# Designing a nanobody against an AsnC family protein from Pseudomonas

The target is an AsnC family protein from Pseudomonas, and the binder is a nanobody. Residues are numbered sequentially along each chain as shown.

Target sequence: MPKYSKIEPYDWLLGQCYDRIVAYLAGTTTNAVQIRRANKGIPPFSDDKAISKPYDLLLGTMSDVALAKIFCVTAYEIGRRRRLLQVDIYEPRQGLKLEDFDHLLPTTSNAEIARRAGCSRQAVAQRRKRLNCAKPVLP

Starting nanobody: EVQLVESGGGLVQAGESLRLSCAASGSISRANMAGWYRQPPGKQREGVAAIFRAGITKYAESVKGRFAISKANAKNTVYLQMNSLRPEDTAVYYCKVDLRYGNYWGQGTQVTVSS

Modelled complex:
């Protein structure tokens, strides 16, 4: 594939929500999103009259505490809003299984897989041993 | 890995409606985003509609008021209700689901709207 931005699949959302939401969705920085939006001539999102909250699109995608830090509000406020919108509390392991990450075992350290899967390094090591998969050579 | 299969496309007259379905091979109840994209003939793929975890939806300006996205978690299915169709809505429609462990695309379904 030619070089292009991780942001491209979300370009249609630029200006429709805060840049940091697009950054989270695309797996990049807010600055990168801001630059791309500005280069396309799209003004920043403004929601002065909204009934919605700036973090609504990300409710449940991470812990209330983590989301609160991103938006500089309290975890209590996040939790109250999340419950109002009937979004389940974030569970790092719910809906994720360590075996969903098996394709990463040949090329990725136990520590990194553990971080992505929301589990312990020992669980990754146990999975690797069960599958008889050697640890990668560090670059 | 999750596979996505779109259905419900076809040939319709302008002003008519279609409902697209996107069946997922795995759970989408905890998807961060589910959405529909389209690629008109000779043009780049463009975003159409998205539904987020809190149930909040976003739409491209060209389809606001005519299209409605929804998700049935129990059926692992995302829907796009397309009303008041226009010839410019003619495109291959793709489903996309963003999960924590990967982003997945369907193979697409053709929608053709004749004048």
């Amino acid at each position: 594939m030619p070089k292009y931005s991780k942001i491209e699949p979300y370009d249609w959302l630029l200006g429709q929500c805060y840049d940091r939401i697009v950054a989270y969705l695309a797996g990049t920085t807010t600055n990168a999103v801001q630059i791309r939006r500005a280069n396309k001539g799209i003004p920043p999102f403004s929601d002065d009259k909204a009934i919605s909250k700036p973090y609504d699109l990300l409710l449940g995608t991470m812990s209330d505490v983590a989301l609160a830090k991103i938006f500089c509000v309290t975890a209590y406020e996040i939790g109250r809003r999340r419950r109002l919108l009937q979004v389940d509390i974030y569970e790092p392991r719910q809906g994720l299984k360590l075996e969903d990450f098996d394709h990463l075992l040949p090329t990725t350290s136990n520590a990194e897989i553990a971080r992505r899967a929301g589990c312990s390094r020992q669980a990754v090591a146990q999975r690797r041993k069960r599958l008889n998969c050697a640890k990668p050579v560090l670059p | 890995e999750v596979q996505l299969v779109e259905s419900g496309g076809g040939l319709v007259q302008a002003g008519e409606s279609l409902r697209l379905s996107c069946a997922a091979s795995g759970s989408i109840s905890r998807a961060n985003m589910a959405g529909w994209y389209r690629q008109p003939p000779g043009k780049q793929r463009e975003g159409v509609a998205a539904i987020f975890r809190a149930g909040i939806t976003k739409y491209a300006e060209s389809v606001k008021g005519r299209f409605a996205i929804s998700k049935a978690n129990a059926k692992n299915t995302v829907y796009l209700q397309m009303n008041s169709l226009r010839p410019e809505d003619t495109a291959v429609y793709y489903c996309k689901v963003d999960l924590r462990y990967g982003n997945y695309w369907g193979q697409g379904t053709q929608v053709t709207v004749s004048s």

All structures here are computed models, and every gain or loss in binding is a prediction, not a laboratory measurement.

## CDR1 and CDR2 near Trp12 and Thr61

What happens if two binder loops change at once, with p.Asn32Tyr/p.Lys58Glu? The pair ranks worse than the starting design, which stays the parent. In the parent, Asn32 in CDR1 rests against the target's Thr61. Lys58 in CDR2 lies along Trp12, Leu13 and Leu57 and hydrogen-bonds to the backbone of Gln16. Neither new side chain is placed with confidence, so the contacts cannot divide the blame. Reversing the charge at 58 may be part of the problem.

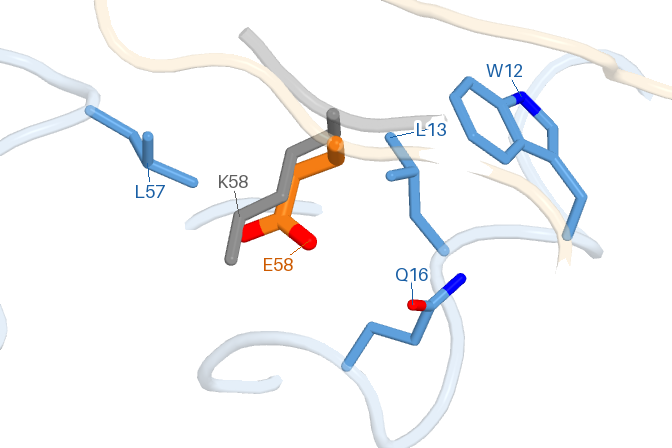
The p.Lys58Glu swap near target residues Trp12, Leu13, Gln16 and Leu57, with the old side chain in gray, the new one in orange and the target's residues in blue. The close-ups each come from a single predicted structure, whose polar contacts are dashed; the text goes by what most predictions agree on, which may be fewer bonds.

Can a small, neutral side chain do the work of that lysine, as in p.Lys58Thr alone? By the score this trial is inferior, and the parent is unchanged. Thr58 has no confidently modelled position, so its contacts are unknown. Threonine is shorter than lysine and uncharged, which probably makes it a poor substitute for a side chain that reaches both Trp12 and the Gln16 backbone.

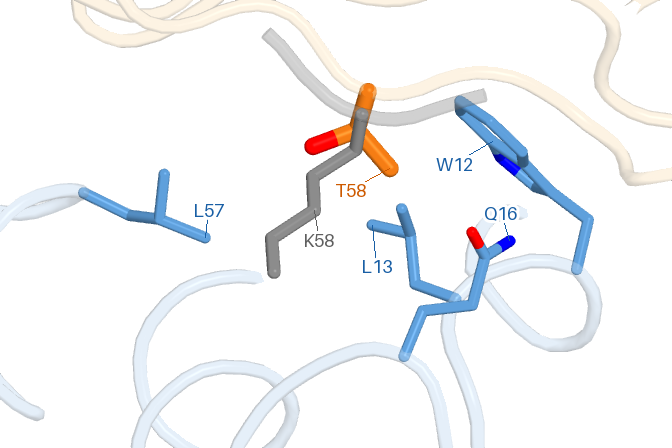
The p.Lys58Thr swap, with target residues Trp12, Leu13, Gln16 and Leu57.

What does a negative charge do in CDR1, with p.Asn32Asp? The modelled interface improves, and Asp32 is carried into the new parent. Asn32 touched only Thr61; Asp32 keeps that contact and adds a hydrogen bond to Tyr24, on a target helix. That new bond is a likely reason for the gain, though other contacts shift too: Arg100 in CDR3 loses its hydrogen bond to Tyr90 and its packing on Leu96.

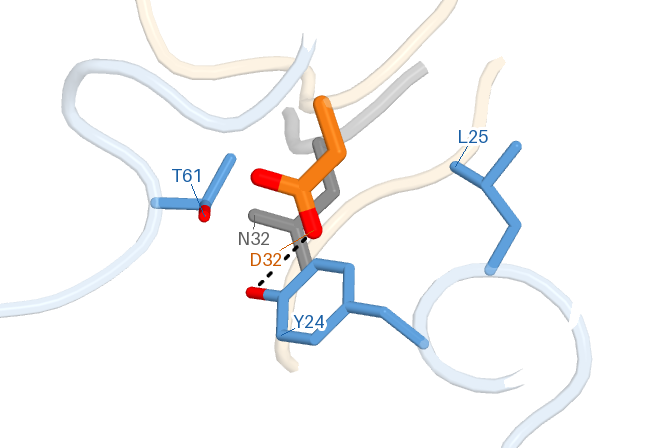
The p.Asn32Asp swap beside target residues Tyr24, Leu25 and Thr61.

## CDR3 and CDR1 near Tyr90

Can CDR3 trade a positive charge for a negative one, in p.Arg100Asp/p.Asn103Ser? Predicted affinity rises, and both swaps join the parent. Arg100 had packed on Tyr90, Gln94, Phe101 and Arg116 and bonded to the backbones of Glu91 and Pro92. Asp100 gives up much of that but forms a salt bridge with the target's Arg93 and a hydrogen bond to Tyr90. Meanwhile residue 103 loses its hydrogen bond to Tyr10, and Ser103 makes only slight contact there. The opposite charges at 100 and Arg93 may help, but this trial cannot separate the two swaps.

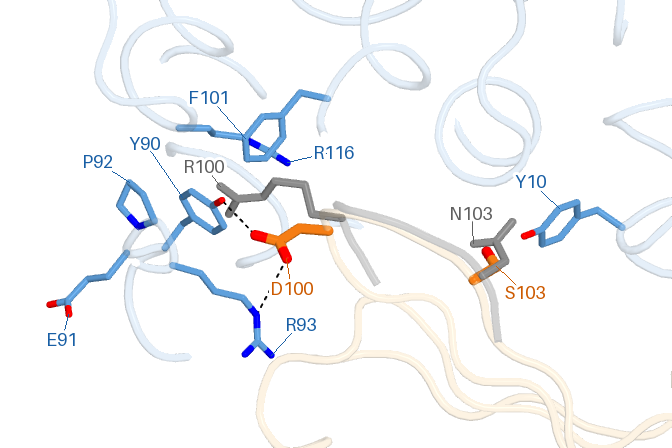
The p.Arg100Asp/p.Asn103Ser pair, with target residues including Tyr10, Tyr90, Arg93 and Arg116.

Would an aromatic ring serve better than the acid in CDR1, with p.Asp32Phe? This one ranks worse, so Asp32 stays. Phe32 gains packing on Tyr24 and Leu25 and keeps Thr61, but it cannot replace the acid's hydrogen bond to Tyr24. Losing that polar contact is a plausible cause. The salt bridge between Asp100 and Arg93 also disappears from the model.

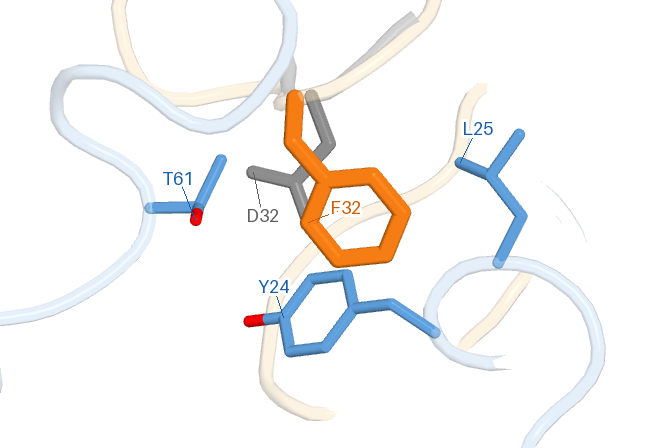
The p.Asp32Phe swap near target residues Tyr24, Leu25 and Thr61.

Does it matter which positively charged residue is used, as p.Arg30Lys/p.Arg53Lys asks? The pair scores about level with the parent, which is kept. In CDR1, Arg30 bonds to the backbone of Glu91, while Lys30 only grazes Glu91 and Arg93. In CDR2, Lys53 retains the bond to the Gly60 backbone and adds packing on Val87. The preserved charge may explain the small effect, although a gain at one site could be hiding a loss at the other.

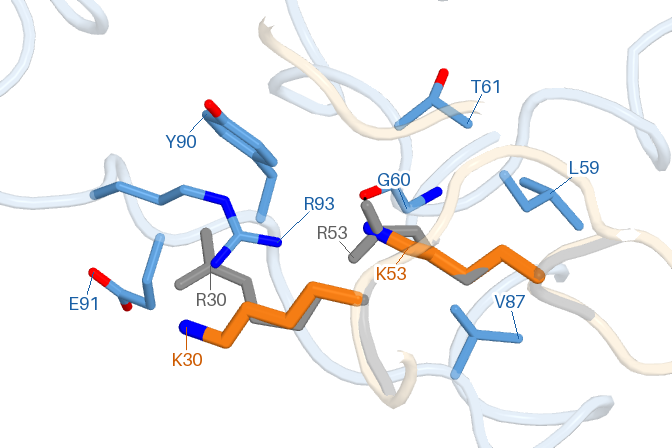
The p.Arg30Lys/p.Arg53Lys pair, with target residues including Gly60, Val87, Glu91 and Arg93.

## CDR2 and CDR3 from Tyr10 to Arg93

What if CDR2 loses a methyl group while CDR3 exchanges one positive residue for another, in p.Ala54Gly/p.Lys96Arg? The modelled interface deteriorates, and neither swap is kept. Residue 54 has only light contact with the target either way. Arg96 keeps the hydrogen bond to Tyr10 and gains packing on Pro9. Nearby, Lys58 no longer packs on Trp12 and Asp100 loses its bond to Tyr90. The direct contacts do not explain the result, and the two swaps remain entangled.

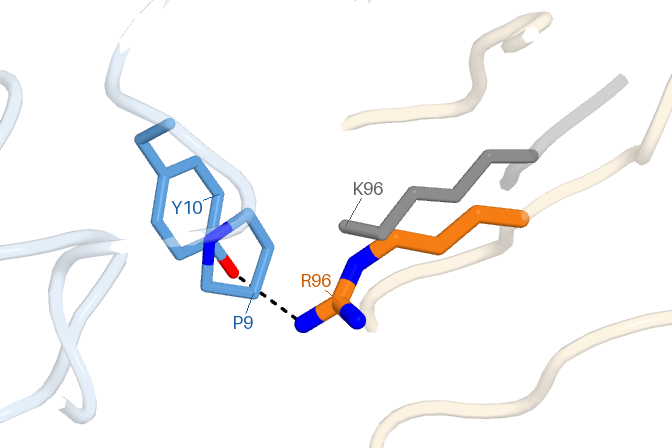
The p.Lys96Arg swap beside target residues Pro9 and Tyr10.

Can a hydroxyl group move from one CDR2 position to another, as in p.Phe52Tyr/p.Tyr59Phe? Predicted affinity falls by a large margin, and the parent holds. Phe52 packs on Leu25 and Leu57, both on target helices, whereas Tyr59 has only weak contact with Trp12 and Gln16. Neither replacement is confidently placed. A polar group beside two leucines may be unwelcome, but this pair cannot show which swap does the harm.

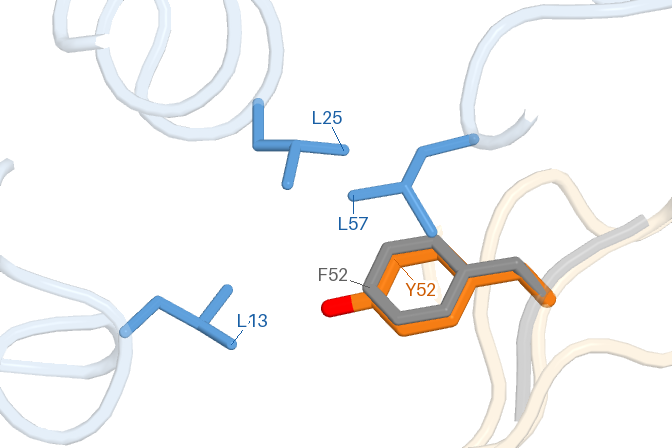
The p.Phe52Tyr swap, with target residues Leu13, Leu25 and Leu57.

What if position 100 regains its original charge while Ser103 stays, with p.Asp100Arg? By the score it is inferior, and Asp100 remains. Arg100 recovers its bonds to the backbones of Glu91 and Pro92, its packing on Gln94 and Arg116, and a bond to Tyr90. It loses the salt bridge with Arg93. Despite those recovered contacts, a positive residue near Arg93 and Arg116 is probably less suitable than a negative one.

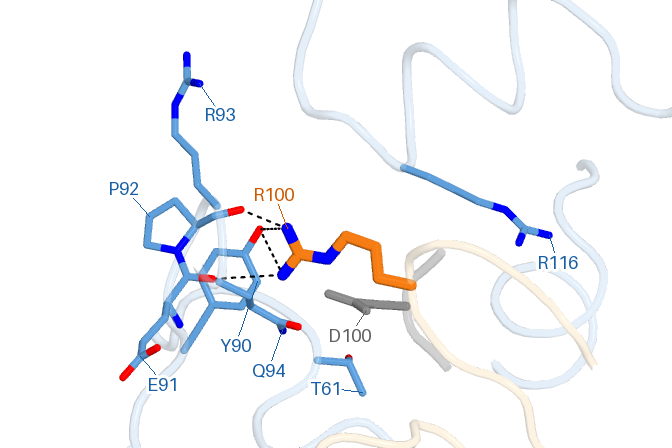
The p.Asp100Arg swap among target residues including Tyr90, Arg93, Gln94 and Arg116.

Can both charged positions keep their sign but change their shape, in p.Lys58Arg/p.Asp100Glu? The result is roughly a tie, so the parent stays. Arg58 reproduces all of the lysine's listed contacts. Glu100 keeps its bond to Tyr90 but forms its salt bridge with Arg116 instead of Arg93, and packs on Leu96 and Phe101. Keeping the charges is a reasonable explanation for the tie, with the caution that two effects might cancel.

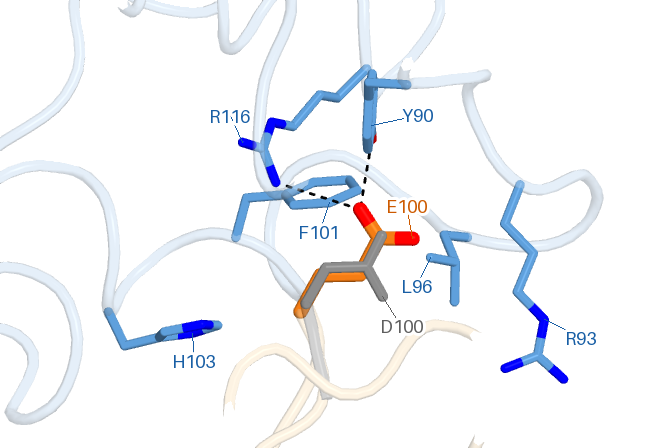
The p.Asp100Glu swap near target residues including Tyr90, Arg93 and Arg116.

## CDR2 beside Leu57 and Leu85

What does a larger hydrophobic side chain do at position 54, with p.Ala54Val? This trial ranks better, and Val54 enters the new parent. Ala54 made only light contact with Asp56, Leu85 and Val87. Val54 packs properly on Leu57, Leu85 and Val87, and that added hydrophobic contact probably outweighs small losses by neighboring Ile56 and Lys58.

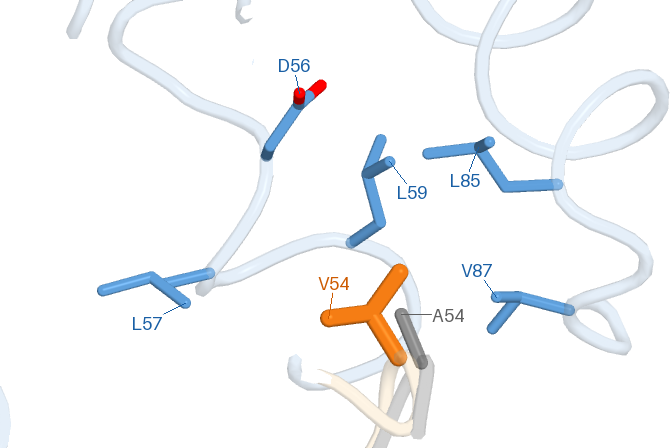
The p.Ala54Val swap, with target residues including Leu57, Leu85 and Val87.

How does p.Phe52Tyr fare when tested alone? It is far inferior to the parent, which is retained. With Tyr59 untouched, the large drop belongs to position 52. Phe52 packs on Leu25 and Leu57, but the model gives Tyr52 no reliable position. The added polar hydroxyl is a likely difficulty in this hydrophobic setting.

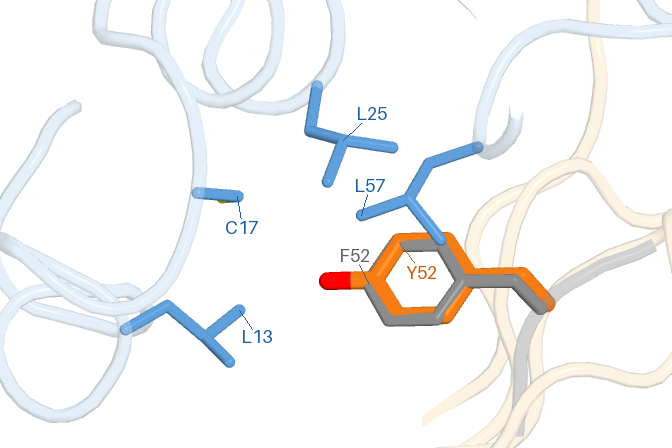
The p.Phe52Tyr swap beside target residues including Leu13, Leu25 and Leu57.

## CDR2 and CDR3 changed together

What follows when p.Val54Ala/p.Asp100Pro alters both loops? The modelled interface deteriorates sharply, and the parent is unchanged. Ala54 returns to light contact. Pro100 packs on Leu96 and Phe101 but loses the salt bridge with Arg93 and the hydrogen bonds to Tyr90 and His103. Proline's lack of charge probably contributes, though the share due to each swap is unknown.

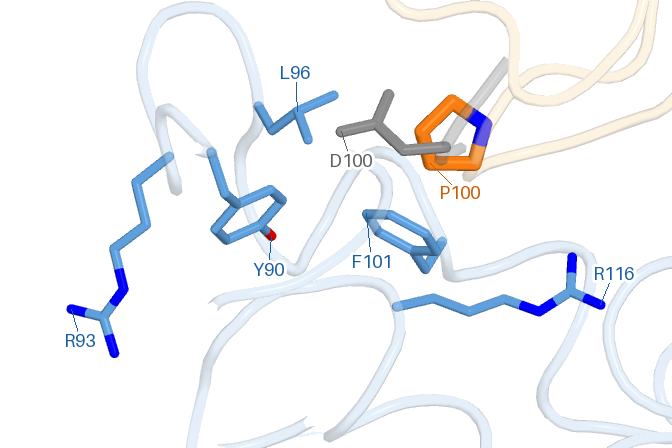
The p.Asp100Pro swap, with target residues including Tyr90, Arg93, Leu96 and Phe101.

Can CDR2 use more aromatic surface, through p.Arg53Phe/p.Tyr59Trp? The pair ranks worse, and both original residues stay. Phe53 packs on Gly60, Thr61 and Val87 but loses arginine's hydrogen bond to the Gly60 backbone. Trp59 touches the target as lightly as Tyr59 did. The lost polar contact may matter, as may the disappearance of the Asp100–Arg93 salt bridge.

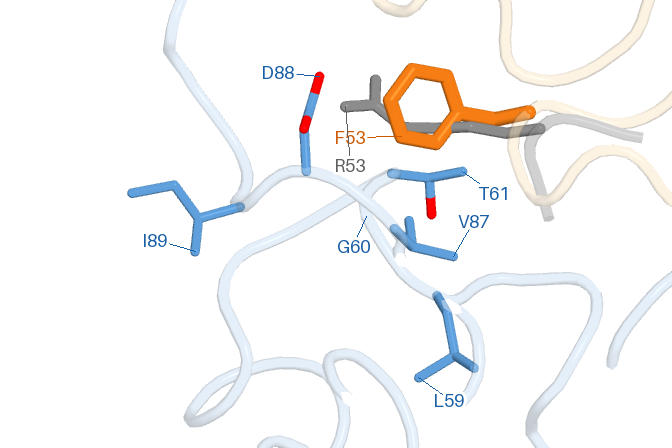
The p.Arg53Phe swap near target residues including Gly60, Thr61 and Val87.

Do tyrosines suit both loops, in p.Ile56Tyr/p.Asp98Tyr? Predicted affinity falls steeply, and the parent stands. Tyr56 still packs on Leu57 and adds Asp56. In CDR3, Asp98 had bonded to and packed on Tyr10; Tyr98 instead packs on Leu25. Losing the acid's bond to Tyr10 is a plausible reason, but the swaps were not tested apart.

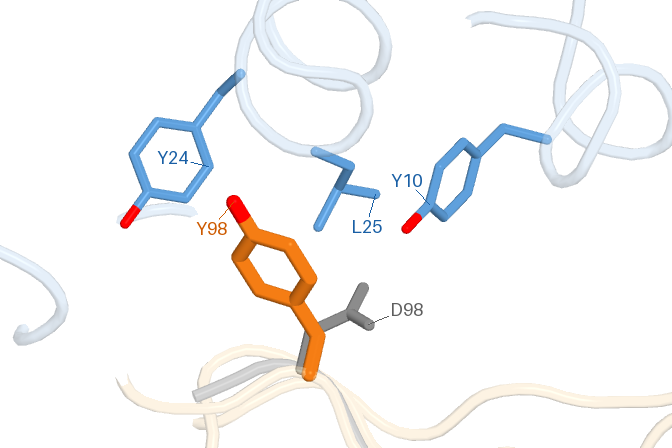
The p.Asp98Tyr swap, with target residues Tyr10, Tyr24 and Leu25.

The best design overall carries p.Asn32Asp/p.Ala54Val/p.Arg100Asp/p.Asn103Ser. It ranks far better than the start, with moderate confidence in its modelled interface.

Final nanobody: EVQLVESGGGLVQAGESLRLSCAASGSISRADMAGWYRQPPGKQREGVAAIFRVGITKYAESVKGRFAISKANAKNTVYLQMNSLRPEDTAVYYCKVDLDYGSYWGQGTQVTVSS

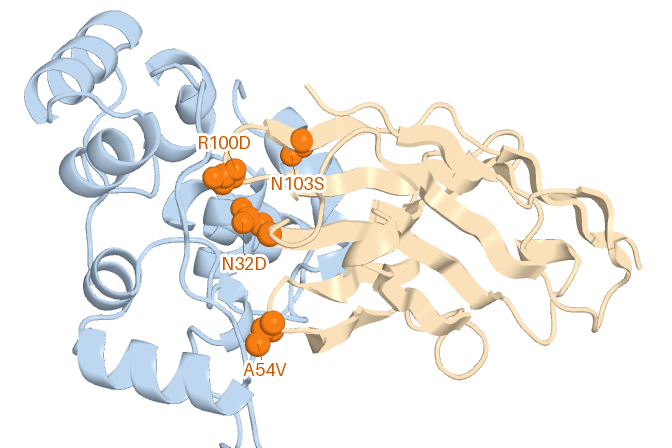
The whole modelled complex, with the target in pale blue, the binder in pale orange and the side chains that differ from the start as orange spheres.

## What this target wants from a binder

The predictions favor a hydrophobic CDR2 core. Phenylalanine at 52 suits Leu25 and Leu57, and tyrosine there is best avoided. Valine at 54 is preferred to alanine beside Leu57, Leu85 and Val87; glycine also did poorly, though only in a pair.

Around that core, charge matters. Aspartate at 32 is favored for its bond to Tyr24, over asparagine or phenylalanine. At 100, an acid suits the neighborhood of Arg93 and Arg116: aspartate beats arginine, and glutamate looks tolerable from a paired trial. Proline there is a risk, also judged only in a pair.

Position 58 favors a long, positive side chain that spans Trp12 and the Gln16 backbone. Lysine works, arginine appears acceptable, and threonine does not. At 53, arginine or lysine can bond to the Gly60 backbone, while phenylalanine cannot. Keeping Asp98 near Tyr10 seems prudent. The separate effects of changes at 30, 56, 59, 96, 98 and 103 remain unresolved.